The target is the TfoX N-terminal domain-containing protein from Bauldia.

Target sequence: MPKTLLTDDENPDLAAWRHLADDLVANESGVERGRMMSSDAVKFGGKVFAFYTTKGKFAGLGVKLGRDIDVFSLGLSEWEYLAPFKSKPPMMDWILIGPKDRARWPDMARFALDMMRAANKLEAARKMGKK

Starting nanobody sequence: EVQLVESGGGLVQPGRSLTLSCAASGFTFSRHLMGWYRQAPGKQRELVAAIYYALTMYADSVKGRFTISRDNAKNSIYLQMNSLRPEDTALYYCARSNLGRMIEPDVWGQGTQVTVSS

Structure prediction before any mutation:
Amino acid sequence: MPKTLLTDDENPDLAAWRHLADDLVANESGVERGRMMSSDAVKFGGKVFAFYTTKGKFAGLGVKLGRDIDVFSLGLSEWEYLAPFKSKPPMMDWILIGPKDRARWPDMARFALDMMRAANKLEAARKMGKK
Amino acid sequence: EVQLVESGGGLVQPGRSLTLSCAASGFTFSRHLMGWYRQAPGKQRELVAAIYYALTMYADSVKGRFTISRDNAKNSIYLQMNSLRPEDTALYYCARSNLGRMIEPDVWGQGTQVTVSS
Repeated sequence: MPKTLLTDDENPDLAAWRHLADDLVANESGVERGRMMSSDAVKFGGKVFAFYTTKGKFAGLGVKLGRDIDVFSLGLSEWEYLAPFKSKPPMMDWILIGPKDRARWPDMARFALDMMRAANKLEAARKMGKK
Repeated sequence: EVQLVESGGGLVQPGRSLTLSCAASGFTFSRHLMGWYRQAPGKQRELVAAIYYALTMYADSVKGRFTISRDNAKNSIYLQMNSLRPEDTALYYCARSNLGRMIEPDVWGQGTQVTVSS
């Protein structure tokens, strides 16, 4: 299915994503709009941490939470590991969260941002310390 | 109004364990990211562990040795510190953050001292 730019009246899930992405860019330092392949996304430090897609089993929020998270304990009703290529295993550090859990999208995106900020600060400290 | 009170620090030998506790009051505990931070003498304060619902993250230096947990009924978070090392010696702080702002906590406790020495 091609990317669609439906109005809020026609696609409330896309509207929720657009609101979240606009809010992140406006209110969170270092966050920029971007792309995850053909999907609308948000980035920190040049790296995508969340995006909206219609390409999975359901439309939803793709979010990078890392592979150490016990996703089953999050209590999500509709999710899957990101699997953009059928010929390859799922990307275990990303999940797709469906519209049944749309109320959870802002918190999940902001937690992913926290992971990006923490990783970025650690990387900067390592470069300064050299030893 | 908003308060975080740490406890459980002390002097222990290398290889031993401690559990830190942080009791929170004055806000909706379950909706905030909570974390443990530490500051060793002459060092900057650094993140140790953070928790939001079931989502956790850890500094690389403590991963596998420290475990953060929360008990929403008691408005508390805990840090189980196993296999303690002298480099874990620090003043440990509990802090509250808004999501997306973990590196900039908005409420801090007073801290509890952990000293790991033979």

Every structure and outcome we discuss is computed, and none has been checked by experiment.

## Trial 1: Met57Leu

Benchmarked against the starting design, our first reference, the Met57Leu variant ranks lower for predicted binding. Binder position 57, numbering sequentially along the chain, lies in CDR2. Methionine rests against the target's Phe111 and Met115, while leucine keeps Met115 but trades Phe111 for Ala118. The longer, unbranched chain probably reaches the aromatic ring better.

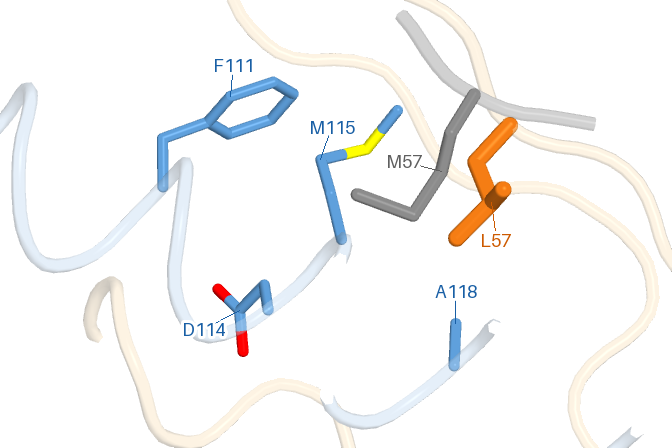
Met57Leu, with the old side chain gray, the new one orange, and target Phe111, Asp114, Met115 and Ala118 blue. In every panel, a dashed line is a polar contact in that particular model; the text counts only contacts that most of the models share.

## Trial 2: Gly100Pro

Gly100Pro in CDR3 produces far looser predicted binding than the reference. The glycine backbone hydrogen-bonds to target Asp114 and Arg117, and with proline the binder has no reliable placement. Proline lacks an amide hydrogen and restricts the backbone, either of which could disrupt that arrangement.

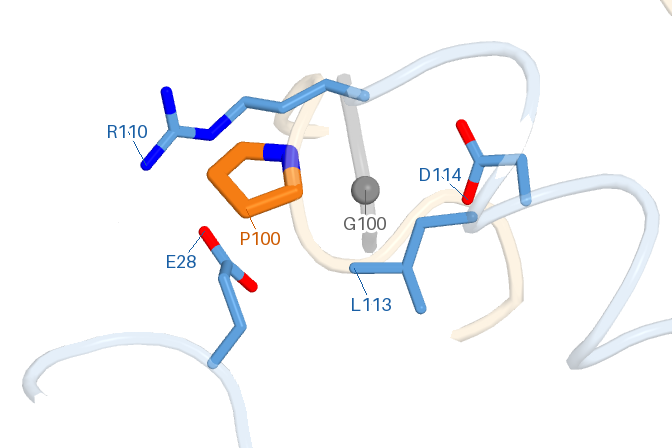
Gly100Pro laid onto the reference pose, near target Arg110, Leu113 and Asp114.

## Trial 3: Ala54Gly

The predicted effect of Ala54Gly on binding is neutral. This CDR2 alanine touches target Ser73 and Leu74, whereas glycine makes a backbone hydrogen bond to Ser73. That bond may offset losses elsewhere, including the salt bridge from binder Lys63 to target Asp68. We keep alanine.

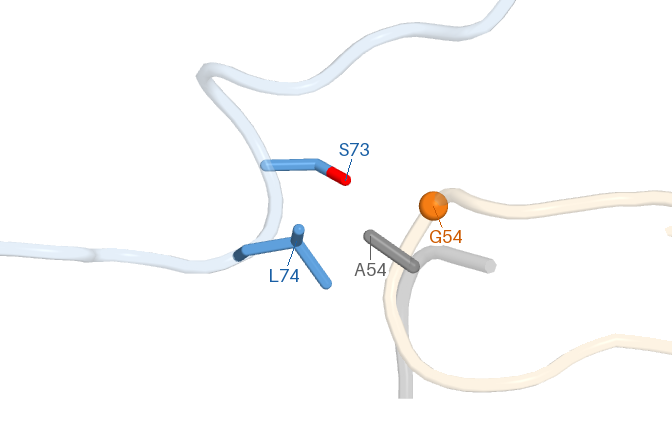
Ala54Gly beside target Ser73 and Leu74.

## Trial 4: Tyr52Ser

The binder with Tyr52Ser is expected to bind far less avidly than the reference. In CDR2, tyrosine hydrogen-bonds to target Asp107 and lies against both it and Phe111. The serine variant yields no trustworthy complex, presumably because its hydroxyl falls short and the ring is gone.

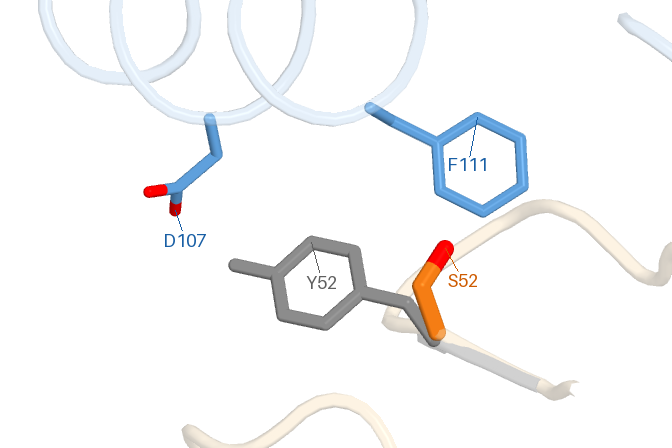
Tyr52Ser laid onto the reference pose, with target Asp107 and Phe111.

## Trial 5: Leu99Val + Arg101His

Against the reference, Leu99Val + Arg101His ranks about equally for predicted binding. In CDR3, valine preserves leucine's contacts with target Asp107, Arg110 and Phe111. Histidine keeps the backbone bond to target Asp114, loses the bond to Asn27, and replaces the Glu28 salt bridge with a hydrogen bond. The pair is tolerated, but we carry neither forward.

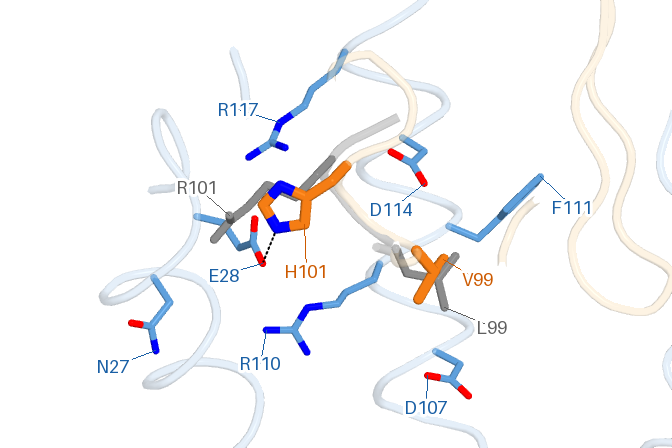
Leu99Val + Arg101His among target Asn27, Glu28, Asp107, Arg110, Phe111 and Asp114.

## Trial 6: Leu33Gly

Leu33Gly in CDR1 gives much looser modelled binding than the reference. Leucine leans on target Phe111, and without that side chain no convincing pose emerges. Notice that binder residues 52, 55, 57 and 99 also touch this ring, so glycine may open a hole in a shared hydrophobic pocket.

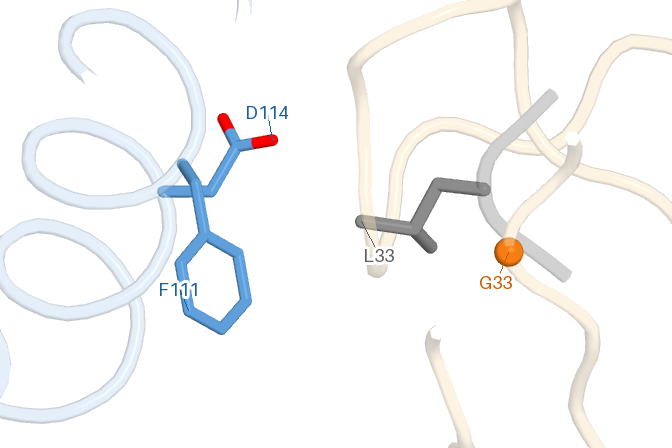
Leu33Gly beside target Phe111 and Asp114.

## Trial 7: Leu55Arg

The effect of Leu55Arg on predicted binding is strongly detrimental. This CDR2 leucine nestles among target Ile69, Leu74, Met108 and Phe111, all nonpolar. With arginine the docking becomes uncertain, plausibly because burying a charge there is costly.

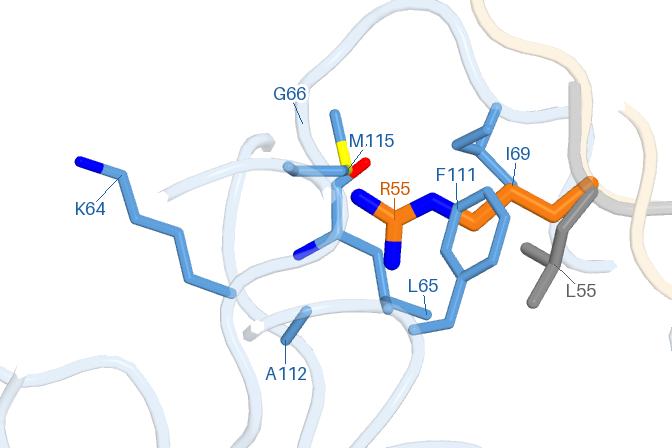
Leu55Arg laid onto the reference pose, near target Leu65, Ile69, Phe111 and Met115.

## Trial 8: Leu33His

With Leu33His, the binder is predicted to hold the target much less avidly than the reference. Leucine's contact with target Phe111 gives way to an unsettled pose. Since histidine fares as badly as glycine, this position seems to need a well-fitting nonpolar side chain, beyond mere bulk.

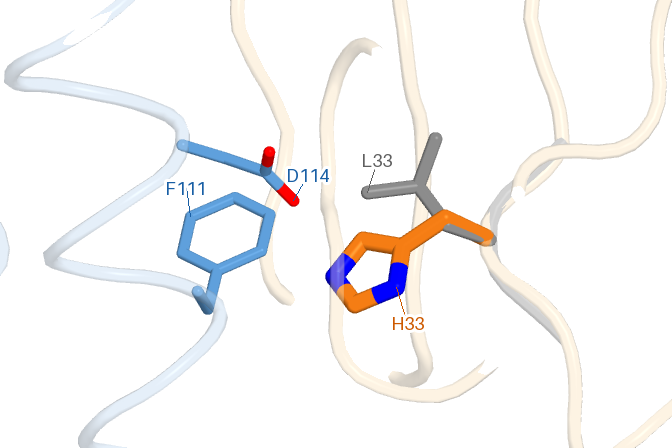
Leu33His laid onto the reference pose, with target Phe111 and Asp114.

## Trial 9: Gly100Arg

Benchmarked against the reference, Gly100Arg ranks far lower for computed binding. You might expect arginine to suit the target's nearby acids, yet no dependable pose replaces glycine's bonds to Asp114 and Arg117. Together with proline, this suggests there is little room for a side chain.

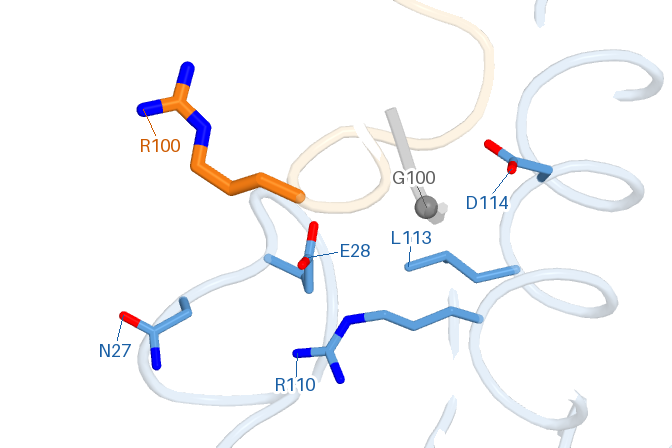
Gly100Arg laid onto the reference pose, near target Glu28, Arg110 and Asp114.

## Trial 10: Ile103Leu

Ile103Leu in CDR3 produces tighter predicted binding than the reference. Isoleucine touches only target Arg117, while leucine also reaches Ala118 and Lys121. Moving the branch away from the backbone apparently lets the side chain cover more surface. This variant becomes the reference.

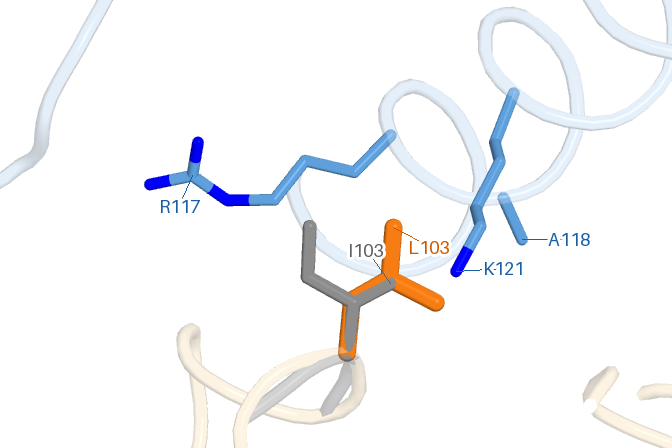
Ile103Leu with target Arg117, Ala118 and Lys121.

## Trial 11: Gly100Asp

The computed effect of Gly100Asp on binding is severely detrimental. Where glycine bonds to target Asp114 and Arg117, aspartate leaves the binder's position unresolved. Repulsion from Asp114 may contribute, but both charges fare badly here, so crowding is the simpler inference.

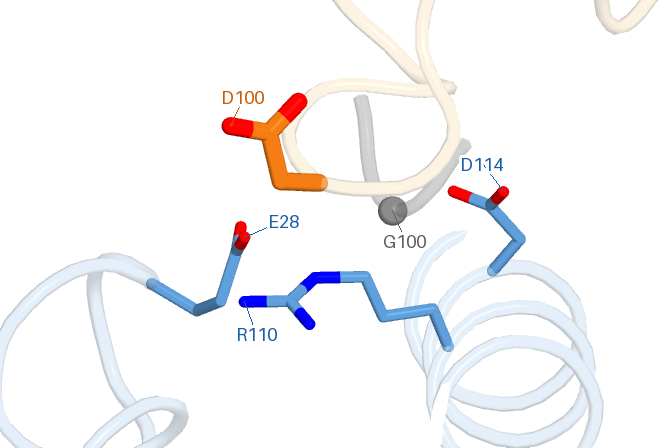
Gly100Asp laid onto the reference pose, near target Glu28, Arg110 and Asp114.

## Trial 12: Leu99Tyr + Met102Leu

The binder with Leu99Tyr + Met102Leu is expected to bind far less avidly than the reference. In CDR3, Leu99 sits against target Asp107, Arg110 and Phe111, while Met102 touches Asp114 and bonds to it through the backbone. The variant cannot be placed with confidence. Tyrosine may be too bulky, but we cannot separate the two changes.

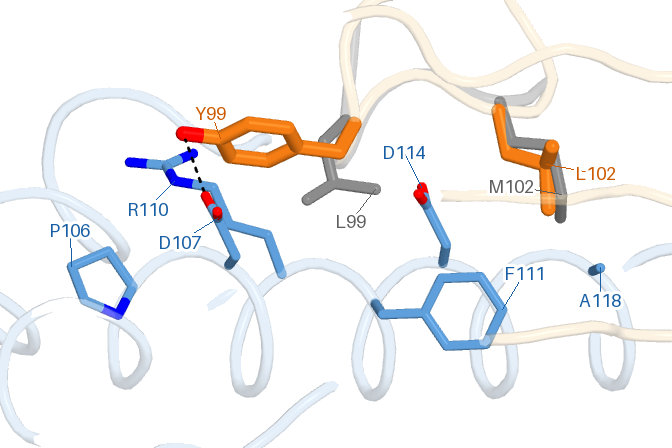
Leu99Tyr + Met102Leu with target Asp107, Arg110, Phe111 and Asp114.

## Trial 13: Leu33Arg + Leu99Asp

Against the reference, Leu33Arg + Leu99Asp ranks much lower for predicted binding. Both leucines contact target Phe111, and their charged replacements give no credible complex. That fits a preference for nonpolar groups around the ring, though either change could be responsible.

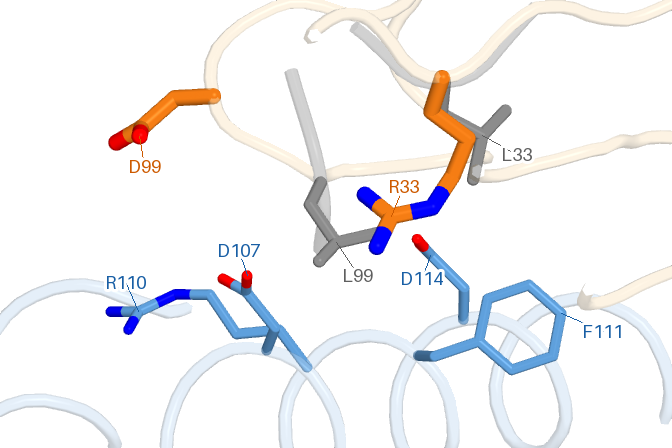
Leu33Arg + Leu99Asp laid onto the reference pose, near target Asp107, Arg110 and Phe111.

## Trial 14: Thr56Phe + Gly100Tyr

Thr56Phe + Gly100Tyr produces far looser modelled binding than the reference. Thr56 in CDR2 only grazes target Ile69 and Phe111, whereas Gly100 bonds to target Asp114 and Arg117. The variant's pose is uncertain. Earlier trials make the loss of glycine our suspect, but Thr56Phe is untested alone.

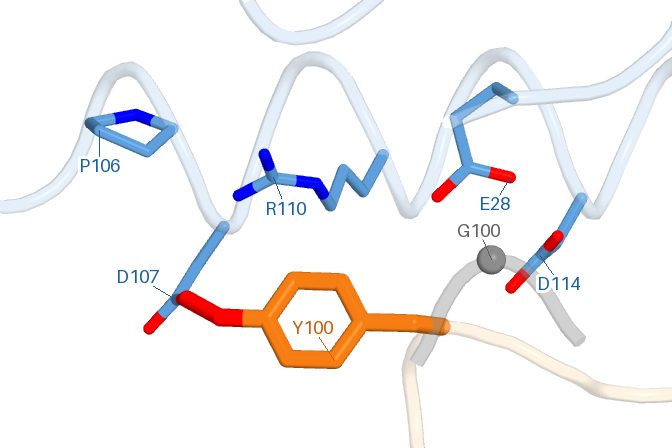
Gly100Tyr near target Glu28, Asp107, Arg110 and Asp114.

## Trial 15: Met102Ile

The effect of Met102Ile on predicted binding is favorable. Isoleucine keeps methionine's packing and backbone bond with target Asp114, and binder Met57 now touches Asp114 too. A beta-branched residue might steady CDR3, but such similar contacts do not really explain the gain. We adopt this as the reference.

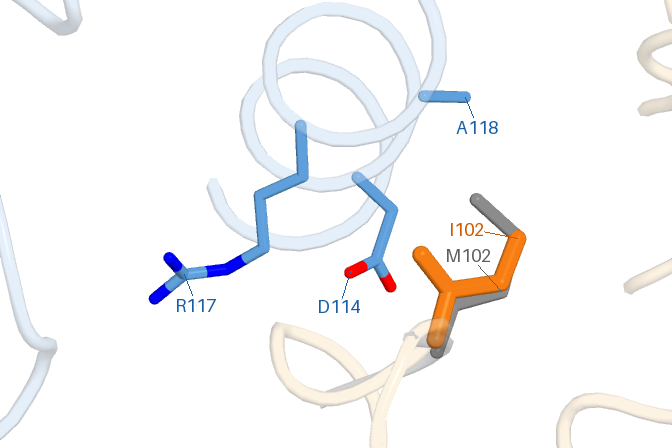
Met102Ile with target Asp114, Arg117 and Ala118.

## Trial 16: Tyr53Glu + Leu103Phe

With Tyr53Glu + Leu103Phe, the binder is expected to bind more avidly than the reference. In CDR2, Tyr53 has no lasting target contact, while glutamate forms a salt bridge with target Arg104, albeit near the like-charged Asp107.

Leu103 touches target Arg117 and Lys121 in the reference. Phenylalanine keeps Arg117 and spreads across Ala118, Glu123, Ala124, Lys127 and Met128. The binder's framework joins in, Tyr37 meeting target Met128 and Gln44 meeting target Gly129, and binder Ile102 gains target Arg117. Both the charge pair and the broader packing could help, so neither gets sole credit. We carry both changes forward.

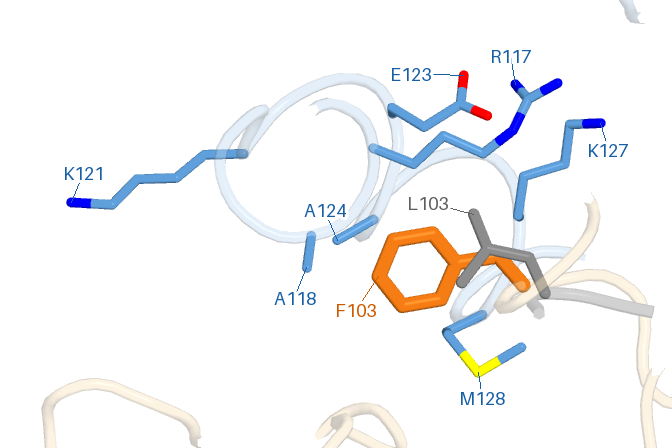
Leu103Phe with target Arg117, Ala118, Glu123, Ala124, Lys127 and Met128.

## Trial 17: Arg101Lys

Benchmarked against this reference, Arg101Lys ranks about equally for predicted binding. Lysine reproduces arginine's salt bridge with target Glu28 and its hydrogen bonds to Asn27 and Asp114. Either positive side chain seems to serve, and arginine stays.

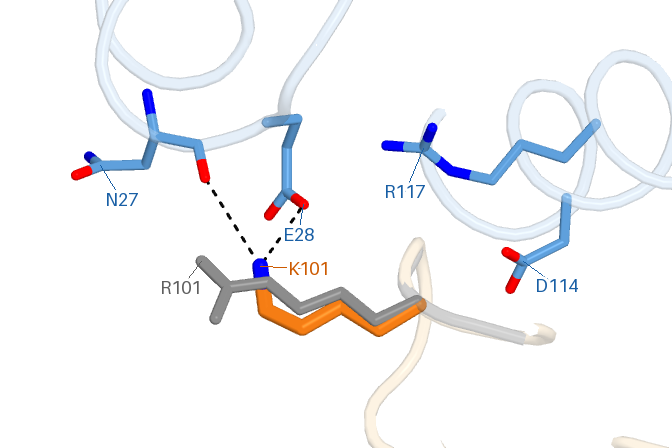
Arg101Lys with target Asn27, Glu28 and Asp114.

## Trial 18: Gly100Glu + Arg101Lys

Gly100Glu + Arg101Lys produces far looser predicted binding than the reference. The binder shifts to a different pose, with Glu100 against target Ala118 and Leu122 in place of glycine's bonds to Asp114 and Arg117. Binder residue 101 loses all its steady contacts. Because Arg101Lys alone is neutral, Gly100Glu is the likely cause.

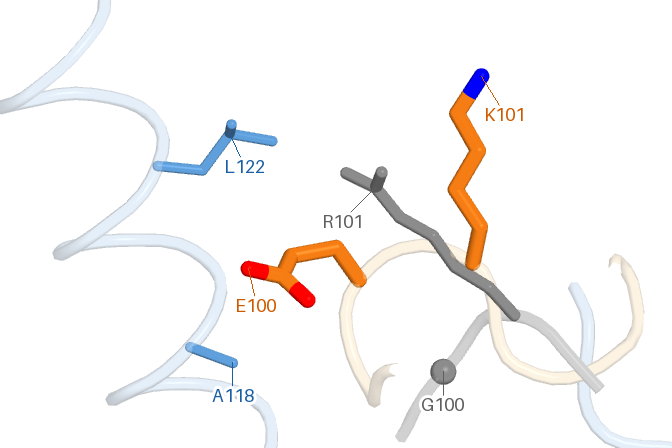
Gly100Glu + Arg101Lys, with the old binder laid onto the new pose, near target Ala118 and Leu122.

## What the predictions favor

Our best design comes from trial 16. It carries Tyr53Glu + Met102Ile + Ile103Phe relative to the start, and ranks far above it for predicted binding, with a confidently modelled interface.

Final nanobody sequence: EVQLVESGGGLVQPGRSLTLSCAASGFTFSRHLMGWYRQAPGKQRELVAAIYEALTMYADSVKGRFTISRDNAKNSIYLQMNSLRPEDTALYYCARSNLGRIFEPDVWGQGTQVTVSS

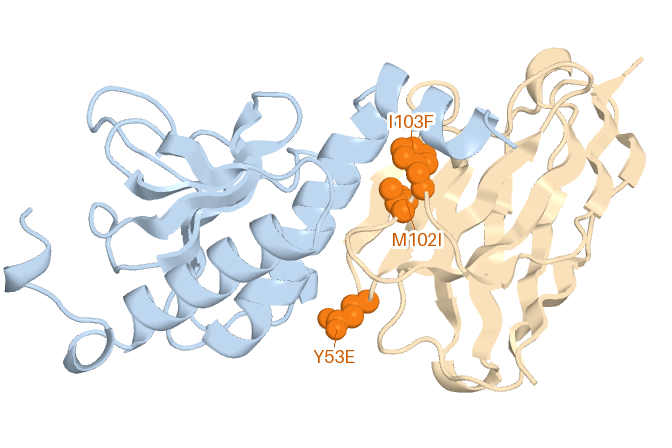
The final complex, with the target pale blue, the binder pale orange, and side chains that differ from the start as orange spheres.

So what does this target want? First, the predictions favor a nonpolar pocket around its Phe111, built from binder Leu33, Tyr52, Leu55, Met57 and Leu99, with the tyrosine also bonding to target Asp107. Valine at 99 is tolerated in the pairing tried.

Second, they favor backbone hydrogen bonds from binder residues 100 to 102 onto target Asp114. That means glycine at 100, arginine or lysine at the more forgiving 101, facing target Glu28, and isoleucine over methionine at 102.

Third, they favor extending the edges. Leucine beats isoleucine at binder position 103, and phenylalanine there, reaching the target's C-terminal helix, does better still when paired with Glu53 opposite target Arg104.

What they disfavor is any replacement tried for the binder's Gly100, and stripping away or charging the side chains that surround the target's Phe111.